# Mutations in a nanobody against a Kutzneria ClpS domain protein

The target is the adaptor protein ClpS core domain-containing protein from Kutzneria.

Target sequence: MTAFRVVAYNDLHSEDAVVADVLNRVCGLPLADAVALTRQINLAGQATVGLAETRADAEVIAARMIGFGLRPVIERNTP

Starting nanobody, numbered sequentially along the chain: DVQLVESGGGLVQPGGSLRLSCAASGFTFSTYSEGWFRQAPGKEREFIGAINNGVSWKYYAISERGRFTISRDNSKNTLYLQMNSLRPEDTAVYYCAAADRSTYPIHDEKAVDYWGQGTLVTVSS

Structure prediction before any mutation:
Amino acid sequence: MTAFRVVAYNDLHSEDAVVADVLNRVCGLPLADAVALTRQINLAGQATVGLAETRADAEVIAARMIGFGLRPVIERNTP
Amino acid sequence: DVQLVESGGGLVQPGGSLRLSCAASGFTFSTYSEGWFRQAPGKEREFIGAINNGVSWKYYAISERGRFTISRDNSKNTLYLQMNSLRPEDTAVYYCAAADRSTYPIHDEKAVDYWGQGTLVTVSS
Repeated sequence: MTAFRVVAYNDLHSEDAVVADVLNRVCGLPLADAVALTRQINLAGQATVGLAETRADAEVIAARMIGFGLRPVIERNTP
Repeated sequence: DVQLVESGGGLVQPGGSLRLSCAASGFTFSTYSEGWFRQAPGKEREFIGAINNGVSWKYYAISERGRFTISRDNSKNTLYLQMNSLRPEDTAVYYCAAADRSTYPIHDEKAVDYWGQGTLVTVSS
């Protein structure tokens, strides 16, 4: 079971194209999925972008997202 | 030589489960990405999900979230795909994929350096 998730929230000053690009190149989502998830973030306020086994591993991805202007949050993955 | 060998495919009823394995050998680098793709007859190969072994990061195509789970047994150098709630549209040849670069996601076929031969999964009543 994967212990942590990284969540992107709709508190961005970034353009949708930038968000989708980060989800695609940093988080690993196929481009069509990155675009769809960007729209989900805009409409529902948040989306999970991927999973990690430890908080430290999640922090590596989150830090890269922050470097591009996104505001990820790391949450413990509860059933 | 890098080799990826898939196994575990077969015939399964709708609603069933199946676990695919990908035994990897010949890697000489410390970090790499591994993942699963599938190709249904007459369709393009599509990404299912992957793990970046350097930071244990897992990512999946949105359509497969919740039904499919990727895991790895480092002691056996084996990647797994657990597929639950299978449907006839999951019928496809399933491919293991790997890239020897630590930083780029493998969701794009162009980023894949090594492919397995594939294992056929048929979901039919």

All structures and outcomes here are computed, not measured.

## Step 1: Y59E

Can I order Y59E without worrying about losing binding?

No, predicted binding drops sharply. The binder's Y59, in CDR2, rests against target G28, while the glutamate variant cannot be placed reliably. A flat ring probably covers glycine's exposed backbone better than a charged group does.

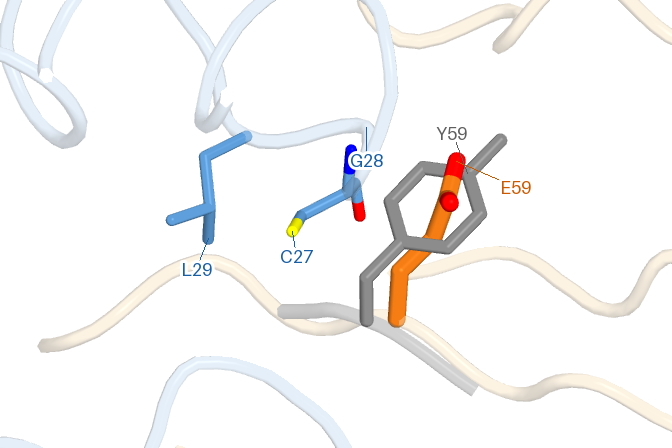
Y59E, with the old side chain gray, the new one orange, and target C27, G28 and L29 blue. Here and below, any dashes link polar atoms that lie close in one sampled model; the discussion ignores those that don't recur across predictions.

## Step 2: S56G and P105Q

How do S56G and P105Q change binding?

They erode it badly in the prediction. Binder S56 in CDR2 touches target E53, and P105 in CDR3 meets target R25 and G28. The pair yields no trustworthy structure, and this step cannot separate their effects.

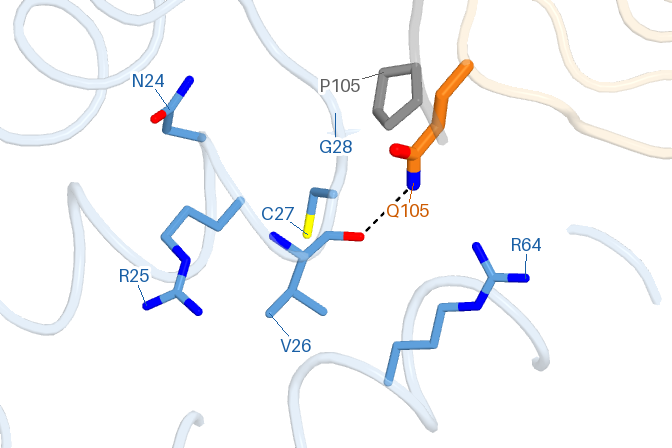
P105Q near target R25 and G28.

## Step 3: W57K

Does binding survive W57K intact?

No, it is expected to weaken greatly. In CDR2, the binder's W57 nestles among target V6, C27, V49, G50, L51 and I61 and hydrogen-bonds to the C27 backbone. Lysine leaves the docking uncertain, plausibly because burying a charge in this greasy pocket is costly.

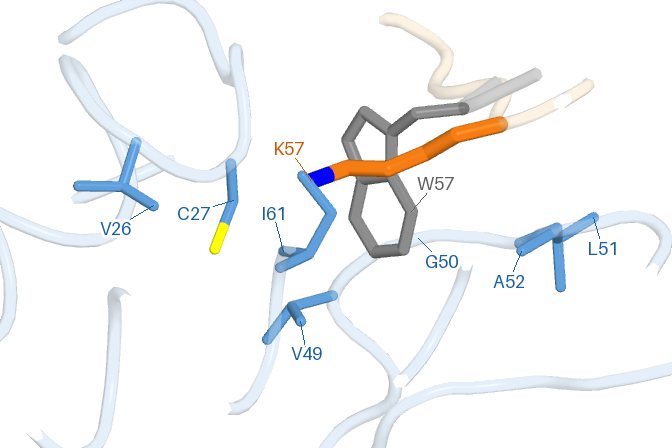
W57K laid onto the earlier design's pose, near target C27, V49, L51 and I61.

## Step 4: W57H

Does W57H weaken or strengthen the binder's grip?

It weakens the modelled grip severely, and no dependable complex emerges. Histidine is aromatic and can donate a hydrogen bond, but seems too small and polar for the space tryptophan fills.

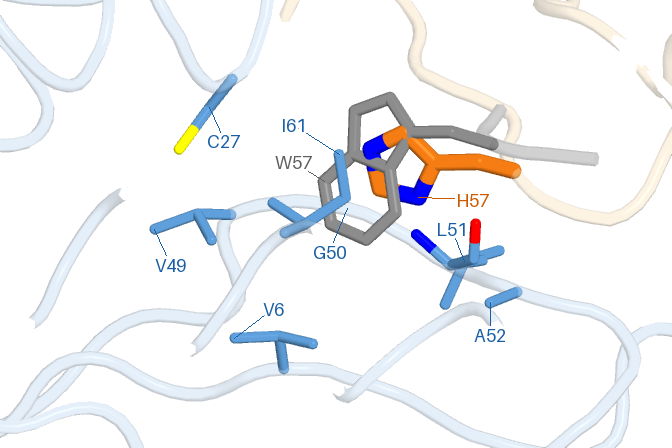
W57H laid onto the earlier design's pose, near target V6, C27, L51 and I61.

## Step 5: W57F

Can I make W57F without losing binding?

No, predicted binding drops, though less than with lysine or histidine. The placement is again uncertain. Phenylalanine's hydrophobic ring may soften the loss, but it cannot hydrogen-bond to target C27.

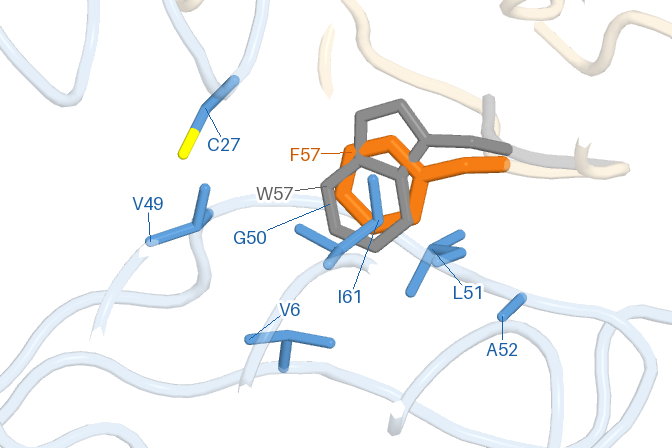
W57F among target V6, C27, V49 and I61.

## Step 6: S56G

What does S56G alone do to binding?

It boosts predicted binding, and this variant becomes the incumbent. Serine leans on target E53, whereas glycine only grazes L51, A52, E53 and D57, so the contacts do not explain the gain. The result does point to P105Q as the likely problem in step 2.

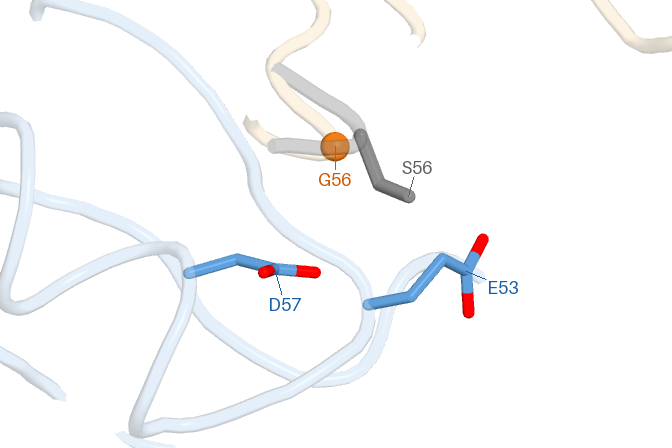
S56G beside target E53 and D57.

## Step 7: G56I and Y59R

Does binding come through G56I and Y59R intact?

No, computed binding falls far below the incumbent's, with no reliable arrangement of the chains. Isoleucine adds branched bulk near target D57, and arginine replaces the ring over target G28. Either could be responsible.

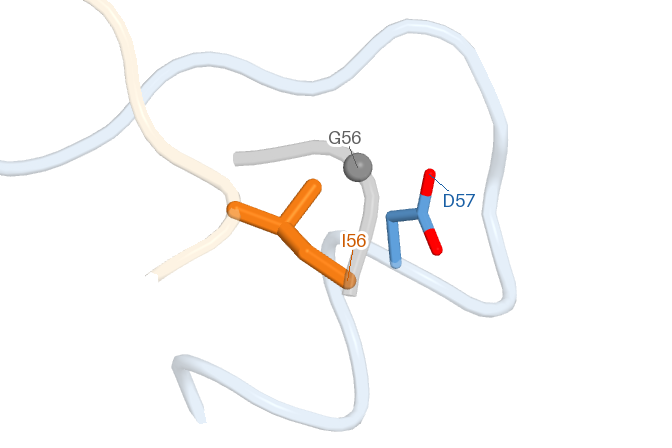
G56I beside target D57.

## Step 8: K58N

Does K58N loosen or tighten the grip?

It loosens the predicted grip greatly. The binder's K58, in CDR2, hydrogen-bonds to target T2 and pairs backbone to backbone with strand residue L51. Asparagine may be too short to lie along this surface, though the variant's structure is too uncertain to tell.

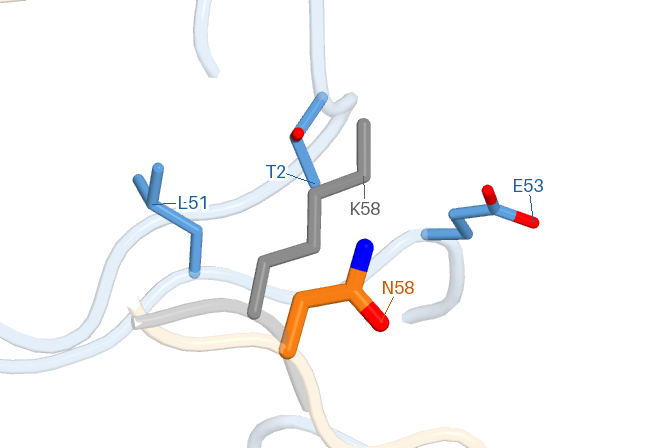
K58N near target T2, L51 and E53.

## Step 9: W57F

With G56 in place, can I order W57F without losing binding?

No, binding is again expected to drop. Phenylalanine keeps tryptophan's contacts with target V6, V49, G50, L51 and I61, but loses both the packing and the hydrogen bond at C27. This suggests that reaching C27 is part of tryptophan's advantage.

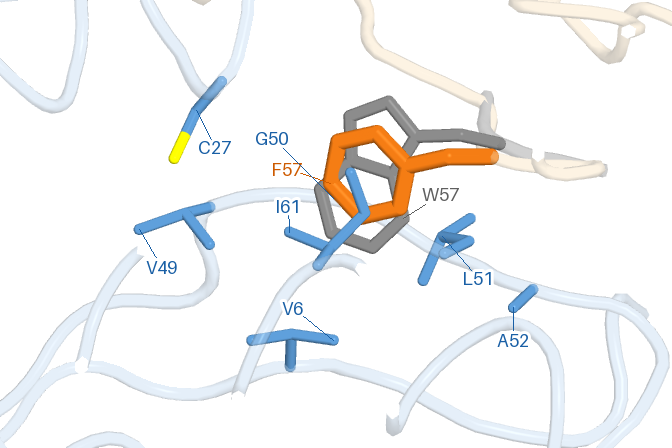
W57F among target C27, V49, L51 and I61.

## Step 10: G56R

How does G56R change binding?

It erodes modelled binding. Where glycine makes only glancing contact, arginine forms a salt bridge with target E53 and presses against D57. These contacts look favorable and do not account for the loss, although immobilizing a long side chain may cost more than they return.

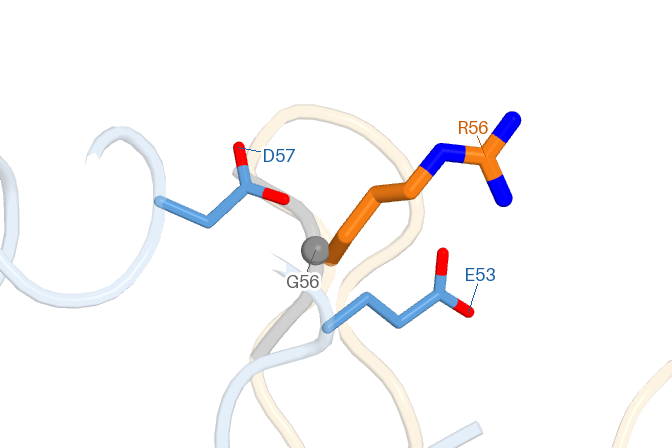
G56R beside target E53 and D57.

## Step 11: W57F and H107D

Does binding survive W57F together with H107D?

No, it weakens sharply in the prediction, leaving no credible complex. The binder's H107, in CDR3, touches target N24, G28, L29 and P30, with hydrogen bonds to N24 and the G28 backbone. W57F alone costs less, so aspartate probably adds to the damage.

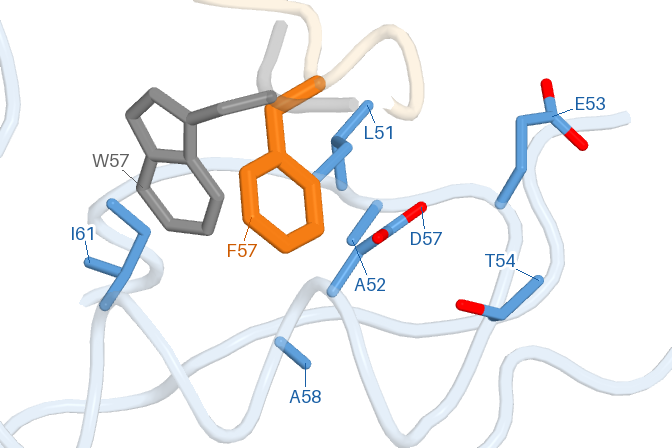
W57F laid onto the earlier design's pose, near target L51, E53, D57 and I61.

## Step 12: K58L

Would K58L weaken or strengthen the grip?

It weakens the computed grip, though less than asparagine does. Leucine keeps the backbone bond to target L51 and lies against T2 and L51, but loses the hydrogen bond to T2. It apparently stands in for lysine's hydrocarbon stem but not its charged tip.

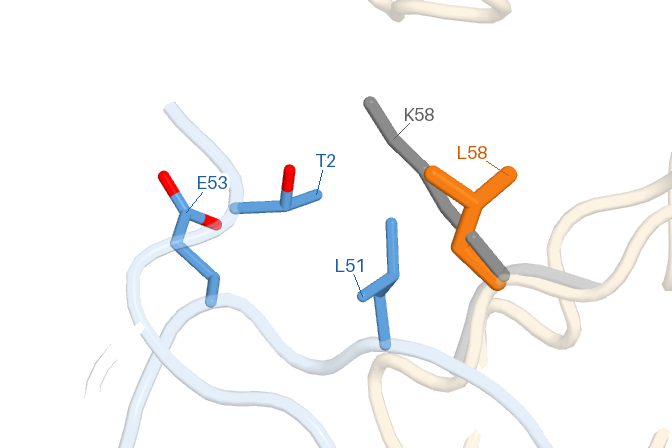
K58L near target T2, L51 and E53.

## Step 13: H107S

Can I order H107S without giving up binding?

Yes, predicted binding improves greatly, and H107S joins S56G in the incumbent. Serine gives up target N24 and L29 but keeps the G28 backbone bond and the P30 contact. Meanwhile, binder K58 gains packing against target L51, and binder Y59 against target L29. The smaller residue may let CDR2 settle closer.

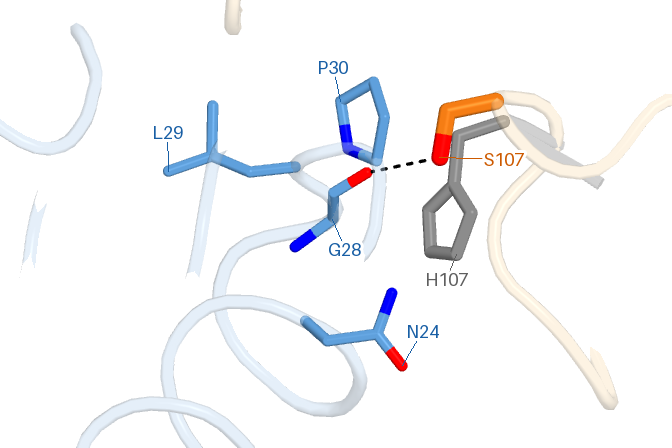
H107S near target N24, G28, L29 and P30.

## Step 14: K58I and S107D

What do K58I and S107D do to binding?

They erode predicted binding severely and leave the docking unresolved. Isoleucine cannot supply lysine's hydrogen bond to target T2 or its salt bridge, in this incumbent, with E53. Aspartate puts a negative charge where serine bonds to the target's G28 backbone. Neither mutation is tested alone.

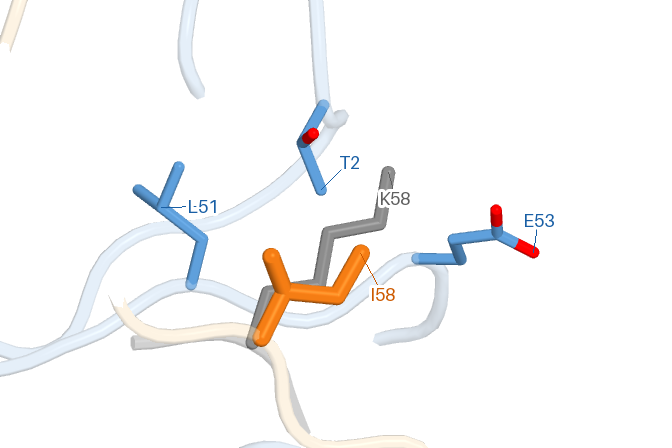
K58I near target T2, L51 and E53.

## Step 15: W57V

Does binding withstand W57V?

No, it is expected to weaken greatly, and the binder finds no convincing position. Valine is hydrophobic but presumably far too short to span the target pocket from C27 to I61 as tryptophan does.

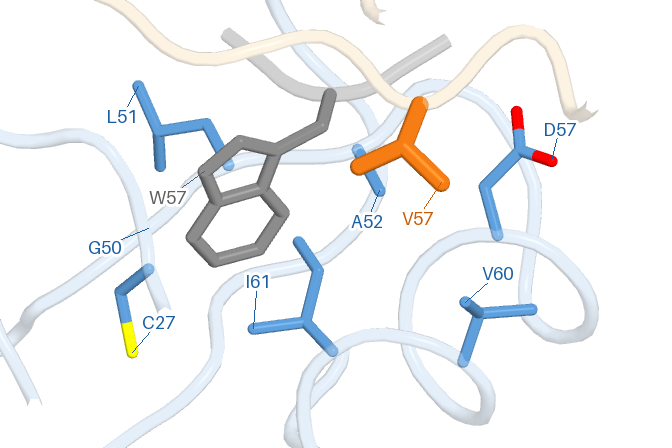
W57V near target C27, L51 and I61.

## Step 16: Y59Q and P105N

Do Y59Q and P105N loosen or tighten the grip?

They loosen the modelled grip greatly. Glutamine keeps tyrosine's contacts with target G28 and L29 and adds hydrogen bonds to the C27 and V49 backbones. Asparagine keeps proline's contact with target G28 and bonds to the N24 backbone. The new bonds may not repay the cost of stripping water from two flexible amides, and the blame cannot be divided.

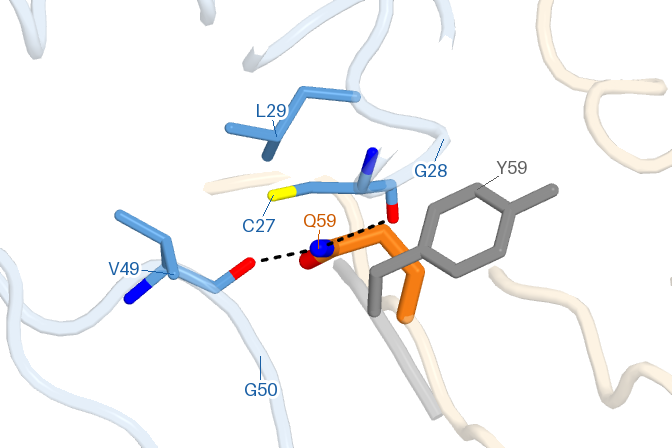
Y59Q near target C27, G28, L29 and V49.

## Step 17: E34M and G56S

Can I order E34M with G56S without losing binding?

Yes, binding is predicted to improve, and both enter the incumbent. In place of glycine's light touch, serine rests on target E53 and hydrogen-bonds to its backbone and to D57. Binder position 34, in CDR1, has no consistent target contact before or after, so any effect there is probably indirect. Neither mutation can take sole credit, especially as glycine outperforms serine in step 6.

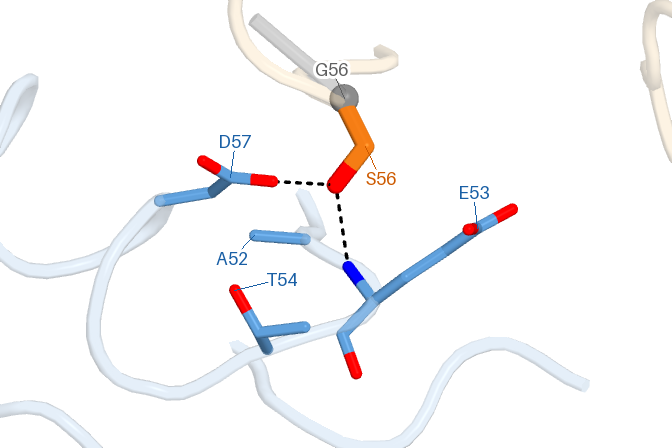
G56S near target A52, E53, T54 and D57.

## Step 18: S107W

How does S107W change binding?

It erodes computed binding sharply. Tryptophan still touches target P30 and bonds to G28 through its own backbone, but other contacts shift. Binder Y104 picks up target I61 and R64, and binder I106 picks up N24, while binder V55 loses target V60 and binder I62 loses D33. The bulky ring may tilt the nanobody into a poorer fit.

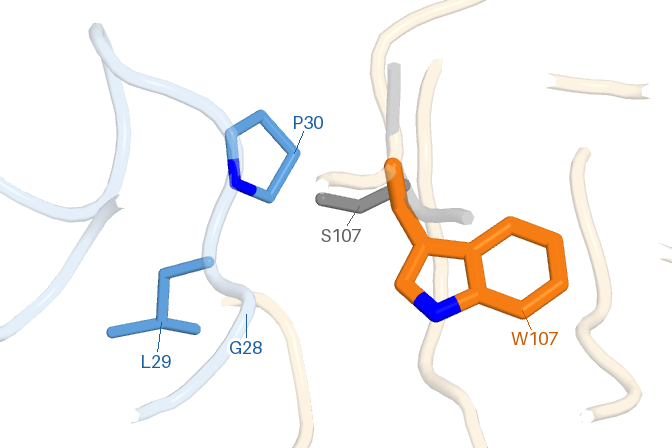
S107W near target G28, L29 and P30.

## The overall result

The best design comes from step 17. It differs from the start by E34M and H107S and is predicted to bind far better, in a confidently modelled complex.

Final sequence: DVQLVESGGGLVQPGGSLRLSCAASGFTFSTYSMGWFRQAPGKEREFIGAINNGVSWKYYAISERGRFTISRDNSKNTLYLQMNSLRPEDTAVYYCAAADRSTYPISDEKAVDYWGQGTLVTVSS

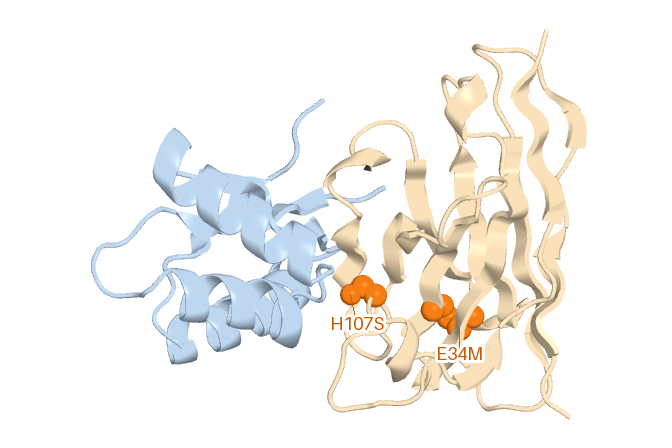
The final complex, with the target pale blue, the binder pale orange and the side chains that differ from the start as orange spheres.

## What this target wants from a binder

The predictions favor an interface centered on CDR2. Binder position 57 wants tryptophan, which fills the hydrophobic pocket and bonds to target C27. Position 58 prefers lysine, pairing with the target's L51 backbone while reaching T2, and position 56 does best with glycine or serine.

Along the target's G28 to P30 loop, the predictions favor tyrosine at binder position 59 and a small, neutral serine at 107. Proline at 105 and methionine at 34 also look useful, though only paired mutations support them. Binder F47, V55, I62 and R65 supply further contacts that remain untested.

The predictions disfavor smaller or charged residues at 57, bulk at 56 or 107, and negative charge at 59 and probably 107. An added hydrogen bond or salt bridge does not by itself mean better predicted binding.